Changing a minibinder against a bacterial N-acetyltransferase

Our target was an N-acetyltransferase sequence from Lactobacillales: MSIIIRREEEKDQRAVEELTREAFWNIYHPGATEHLIVHQLRMQKHVIKDLNLVAEADGQLVGHIFYVASEITADGTRLPSLTFGPFSISPEHQGRGYGQELLEHSLSGGPRS

We started from this 75-residue minibinder: LPFEIVLSSPDEDDVRVYFTPDGRVIVRGPRPDGRTRYRNAMRVPHGLWRDVARVIEREARRLGLRARVRPAPPR

Structure prediction before any mutation:
């Protein structure tokens, strides 16, 4: 069935970090660090609010994606750029197309009217 | 299994999306306005690699780009 995609809110932050921990747990190394990266990026970088998105299925958070504003230098000029945060779908909900829906939505610039 | 998606058009150099064994999805390509080459990376669990690849292929098709999937170097 379809998912609901919305901006992450402060009330979601702990659940998002747990979702991120579970999505990366033991797949590349023992444990996971990506949930710590999410926490750190919120504190140290300018997270783009309209592109900090969660996915819900049946009232449960199942996915998260976010982007951070950054700069690159080209020919002595500073240019705006985007840096990705970790991308997560809960392990129990992978393989259902939710990752595709969330990623596509983020590429269209966030919530739609 | 590391692989890459190569996005080609007749007018510009290729864009490459590289799926690394350590969980990074790396985008390298020409700058949009003929500026510098850019590189960006996303941490993606391997269970989502197919989802990411499918979205990239669909977006490439929408933009009129040809997408090819190929094996990539180990690093």

The binder's fourth strand lay against target L82, F84 and F87, the following loop reached target F24 and Y28, and its helix ran along target Q100, L103 and E104. Every structure and binding outcome here came from a model, and none was measured. Each trial changed the best binder so far, which I'll call the parent sequence.

We began with T36S, H46N and L48K. T36 had touched target A74, H46 target I27 and Y28, and L48 target F87, S88, I89 and Q94. Against the parent sequence, predicted binding was judged far worse. No reliable pose emerged; putting a charge in leucine's partly nonpolar niche is one plausible cause.

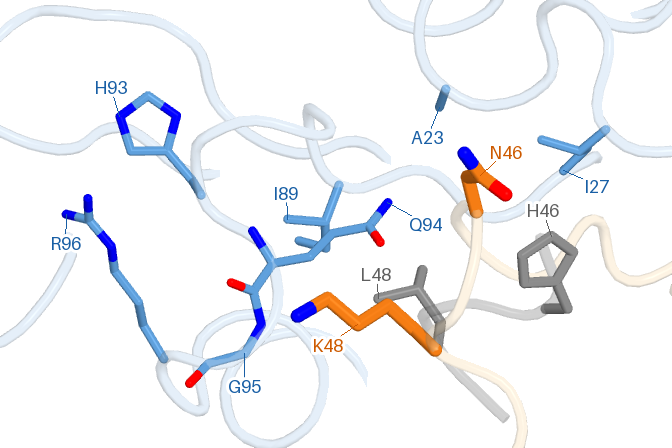
L48K and H46N laid onto the earlier pose near target I27, I89 and Q94, with old side chains gray, new ones orange and target residues blue. The close-ups each come from a single predicted structure, whose polar contacts are dashed; a bond that most other predictions lack is treated as absent in the text.

Next came N40Y, R58H and E59S. N40 had hydrogen-bonded to the target's L82 backbone, R58 had bonded to target Q100 and E104, and E59 had sat near that same negative E104. The model suggested that these changes disfavored complex formation. The pose was uncertain, but losing two polar anchors may have outweighed any relief of repulsion.

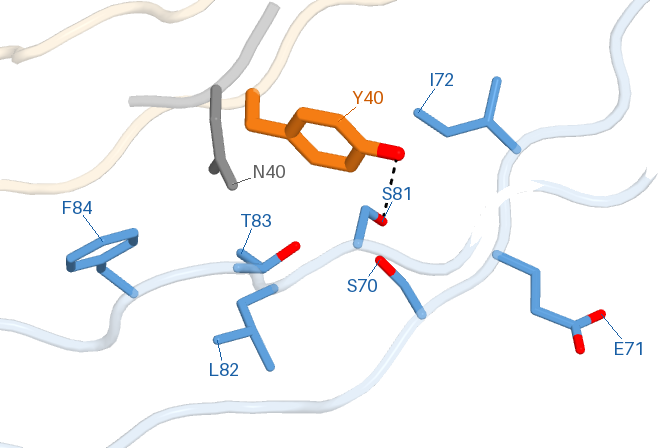
N40Y near target L82, T83 and F84.

Trial 3 combined E59R, at the glutamate facing target E104, with L63R, which replaced a leucine without steady target contact. Carrying both, the binder was predicted to interact more strongly, and it became the parent sequence. R59 formed a salt bridge with target E104 and packed against target L107, hydrogen-bonding to its backbone. Binder R62 also reached E104, while N40 lost its contacts and R63 stayed clear. Turning repulsion into attraction probably helped.

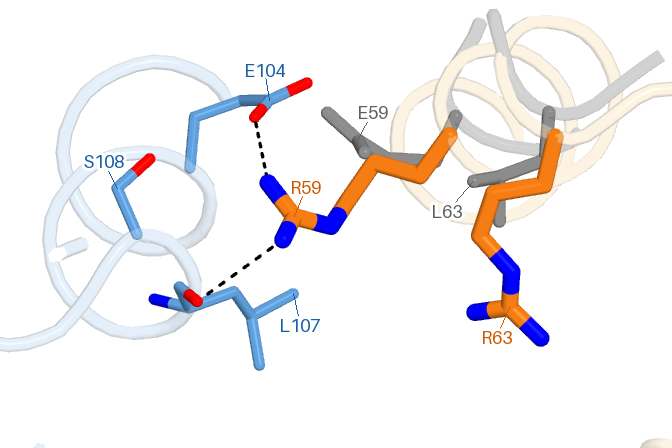
E59R and L63R, with target E104, L107 and S108.

Then we tried R35Y, L48N and R59H. R35 had grazed target D75, L48 had rested against target F87 and I89, and R59 had held target E104 and L107. Together they greatly weakened predicted binding. There was no dependable pose to inspect, though both a nonpolar anchor and a positive charge had gone.

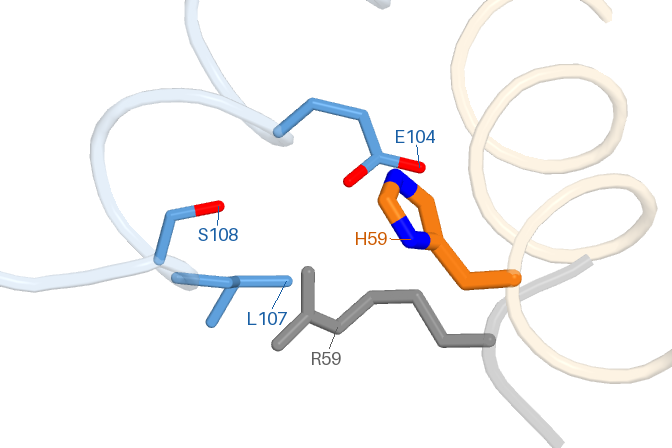
R59H laid onto the earlier pose beside target E104, L107 and S108.

In trial 5 the changes were P21E, R43M and W49Y. P21 had brushed target Y28, and W49 had hydrogen-bonded to it. R43 had packed against target F24 and P86 and paired with target E34. The modelled hold was tighter, giving a new parent sequence. E21 and Y49 only skimmed Y28. M43 lacked the salt bridge but added packing against target I37 and F84, which may have compensated.

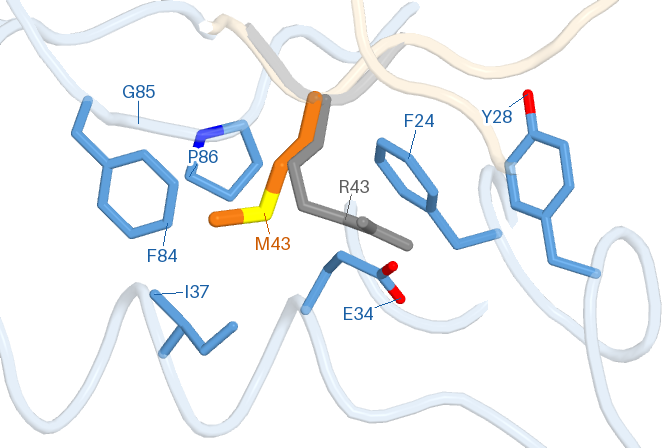
R43M among target F24, E34, I37, F84 and P86.

D22K, M43R and Y49F followed, replacing that methionine and two residues at the fringe of target Y28. Predicted binding was judged better, and all three were carried forward. R43 regained the salt bridge with target E34 while keeping contact with I37; K22 and F49 remained peripheral. Arginine plausibly suited this spot by offering both a long nonpolar stem and a charged tip.

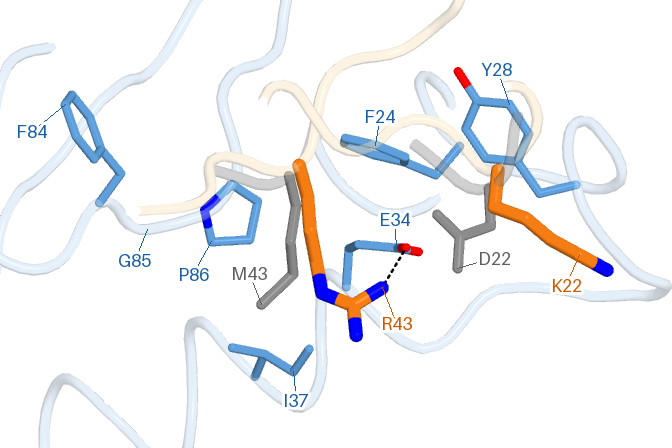
M43R and D22K, with target F24, Y28, E34 and I37.

Trial 7 paired R43S with R58V, removing the arginines that met target E34 and E104. The pair was predicted to disfavor complex formation. S43 kept a backbone hydrogen bond with target F87 but packed only against F24, and V58 made no steady contact. Both were probably too short to reach the old partners.

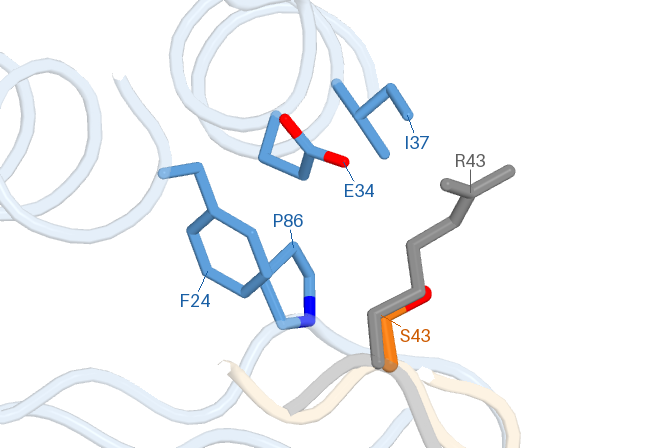
R43S with target F24, E34, I37 and P86.

We next tested H46R and V55L. H46 had leaned on target Y28, and V55 had nestled among target Q100, L103 and E104. With these, the computed interaction was much weaker than that of the parent sequence. No convincing pose was found, so crowding by the larger side chains remains a guess.

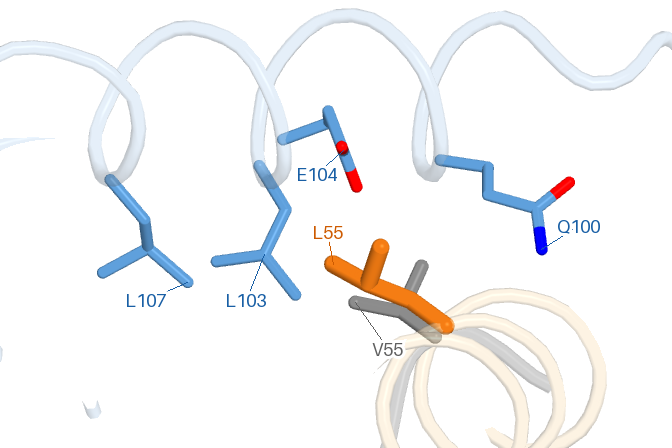
V55L beside target Q100, L103, E104 and L107.

Trial 9 brought R31M, T36L and D51L. R31 had packed against target I72, T36 had skimmed target A74 and D75, and D51 had touched target G99 and hydrogen-bonded to Q100. These changes sharply weakened modelled binding. M31 and L36 made little or no contact. L51 reached target F87 but could not supply the hydrogen bond, and binder L48 lost target S88 and Q94, suggesting a disturbed fit.

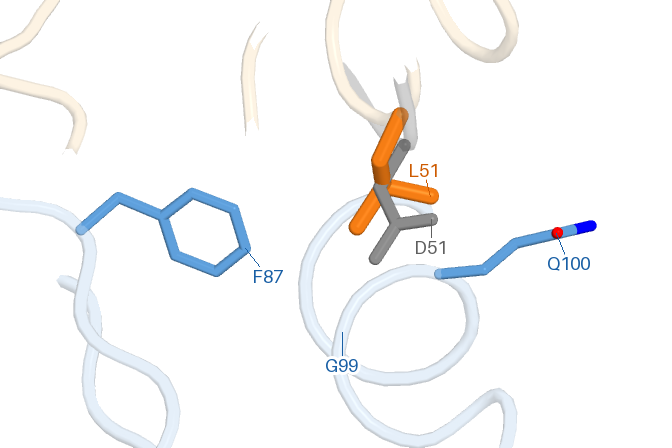
D51L near target F87, G99 and Q100.

Then came R35Q, M42F and R59H. R35 had been near target D75, M42 against target F84 and F87, and R59 bonded to target E104, L107 and S108. The predicted hold was far looser. Q35 made no steady contact, F42 kept only F84, and H59 only L107. Rigid rings apparently could not replace these long, flexible side chains.

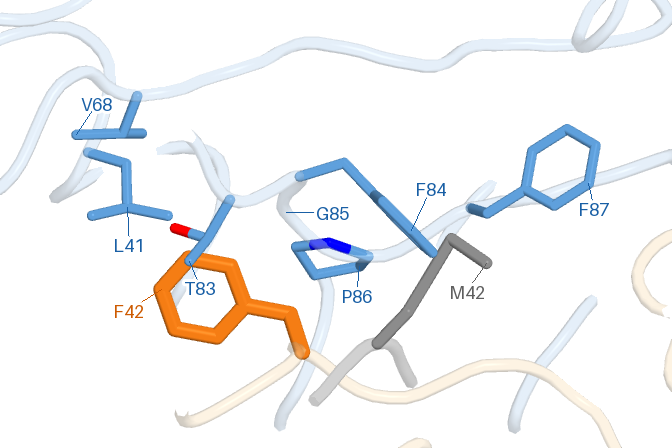
M42F near target F84 and F87.

Trial 11 joined M42N and R43S, at the strand residues covering target F84, F87, F24 and E34. Binding was judged worse in the prediction. The pose shifted, and although N42 hydrogen-bonded to the target's F84 backbone, it lost F87, while S43 lost the salt bridge and most of its packing. Small polar residues probably covered this aromatic surface poorly.

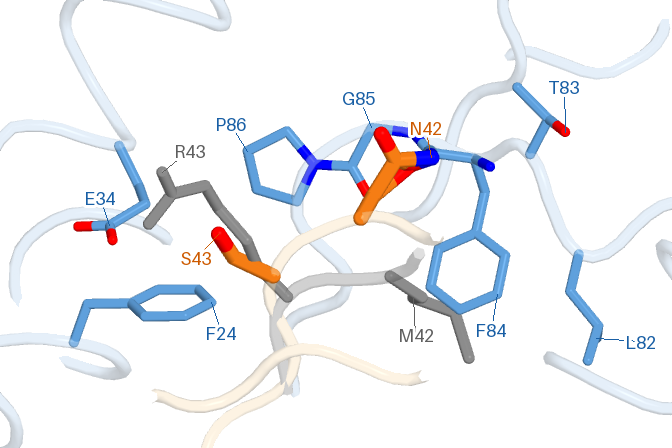
R43S and M42N with target F24, E34 and F84.

P45V and V55Y replaced the proline against target A23 and F24 and the valine against the target's Q100 helix. According to the model, they strongly disfavored complex formation. The pose was unresolved; the loop may have needed proline's rigidity, or tyrosine may have been too bulky.

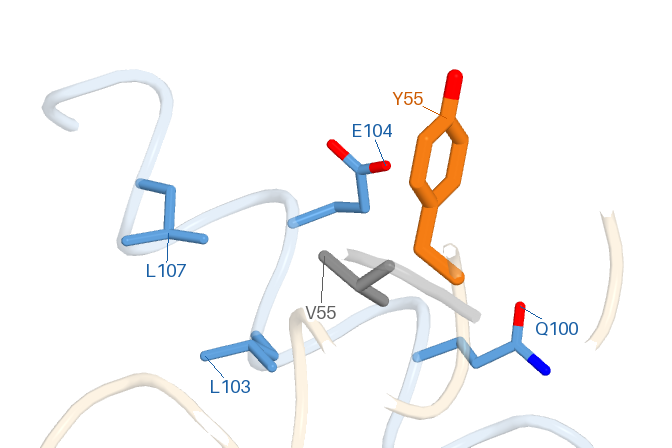
V55Y laid onto the earlier pose beside target Q100, L103 and E104.

Trial 13 made R43H, H46M and R62G. The arginines had paired with target E34 and E104, and H46 had touched target Y28. This binder's predicted interaction was far weaker. H43 and M46 preserved their packing, but both salt bridges vanished and binder M42 lost target F87. Glycine may also have destabilized the binder's helix.

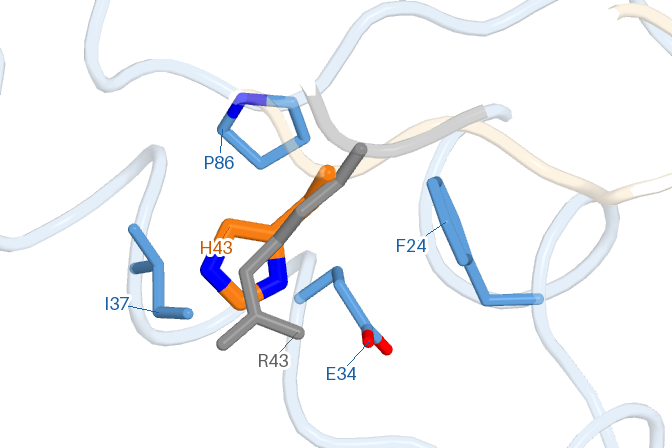
R43H among target F24, E34, I37 and P86.

We then tried E12R, E21P and E57L. E12 and E57 had no steady target contact, and E21 had only grazed target Y28. The changes strengthened predicted binding and entered the parent sequence. The new residues were equally remote, although binder H46 regained target I27 and D51 moved its hydrogen bond from target Q100 to the G99 backbone. These contacts do not clearly explain the gain.

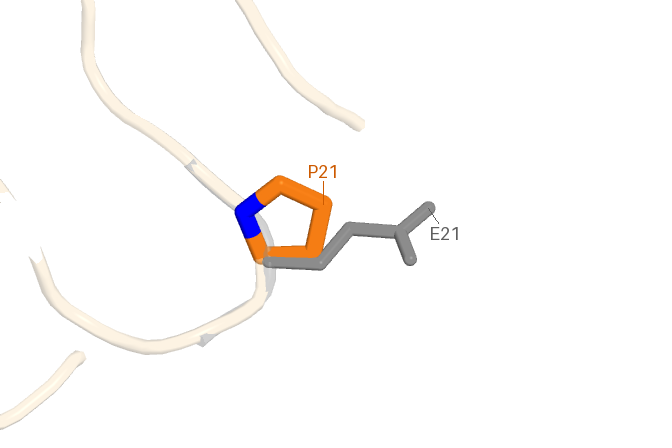
E21P, with no target residue close enough to be drawn.

Trial 15 introduced Y18H, P30S and Y38Q, all at positions without steady target contact. The computed hold was looser. Q38 just brushed target I72, and binder N40 lost its hydrogen bond to target L82. The effect may have been indirect, since all three sat in the binder's strands.

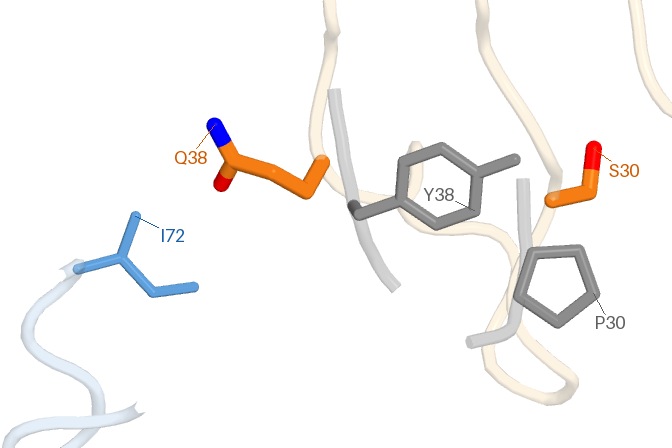
Y38Q and P30S, with target I72.

V44L, P45Y and L48A came next. V44 and L48 had both packed against target F87, and P45 against target A23 and F24. Predicted binding was judged far worse. The pose shifted: L44 added target F84, Y45 took over L48's former niche, and A48 lost contact. Binder N40 and M42 both left F84, so the rearrangement probably cost more than it supplied.

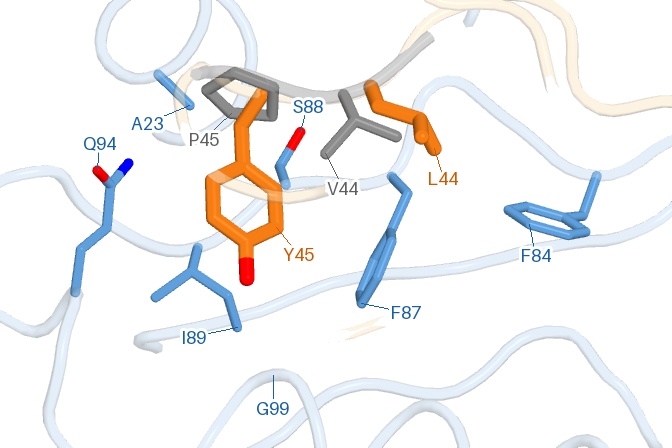
P45Y and V44L near target F84, F87, I89 and Q94.

Trial 17 made R43N, R59L and R62D, replacing one arginine paired with target E34 and two paired with target E104. The set was predicted to disfavor complex formation. N43 kept some packing, L59 scarcely touched target L107, and D62 made no steady contact. Binder R58 picked up E104, apparently too little to offset the lost charge pairing.

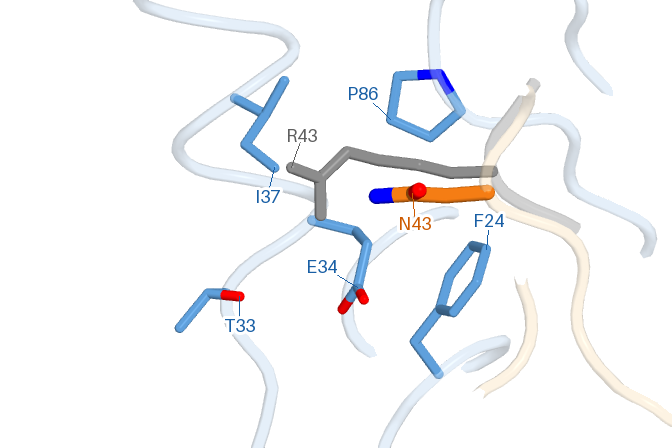
R43N with target F24, E34, I37 and P86.

The best design was therefore that of trial 14, differing from the start by E12R, D22K, W49F, E57L, E59R and L63R. It had a confidently modelled interface and far better predicted binding than the start. Its sequence was: LPFEIVLSSPDRDDVRVYFTPKGRVIVRGPRPDGRTRYRNAMRVPHGLFRDVARVILRRARRRGLRARVRPAPPR

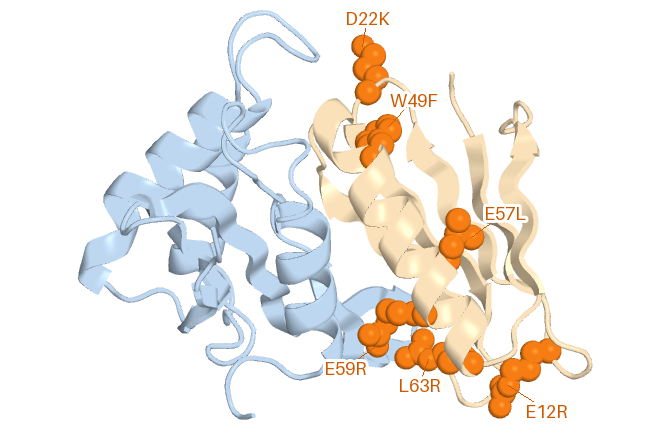
The final complex, with the target pale blue, the binder pale orange and side chains that differ from the start as orange spheres.

So what did this target want? Changes always came in groups, so each preference is an inference. The predictions favored nonpolar cover for target F84 and F87 from binder M42, V44, L48 and V52, with P45 against target F24, H46 against target Y28 and a compact V55 against target L103. They favored a long side chain at binder position 43, either methionine or an arginine reaching target E34, and positive charge facing target E104 from R59 and R62. Binder N40, D51 and R58 added hydrogen bonds to target L82, G99 and Q100. The predictions argued against short residues at binder position 43, polar or tiny ones at 48, extra bulk at 45 or 55, and negative charge opposite target E104.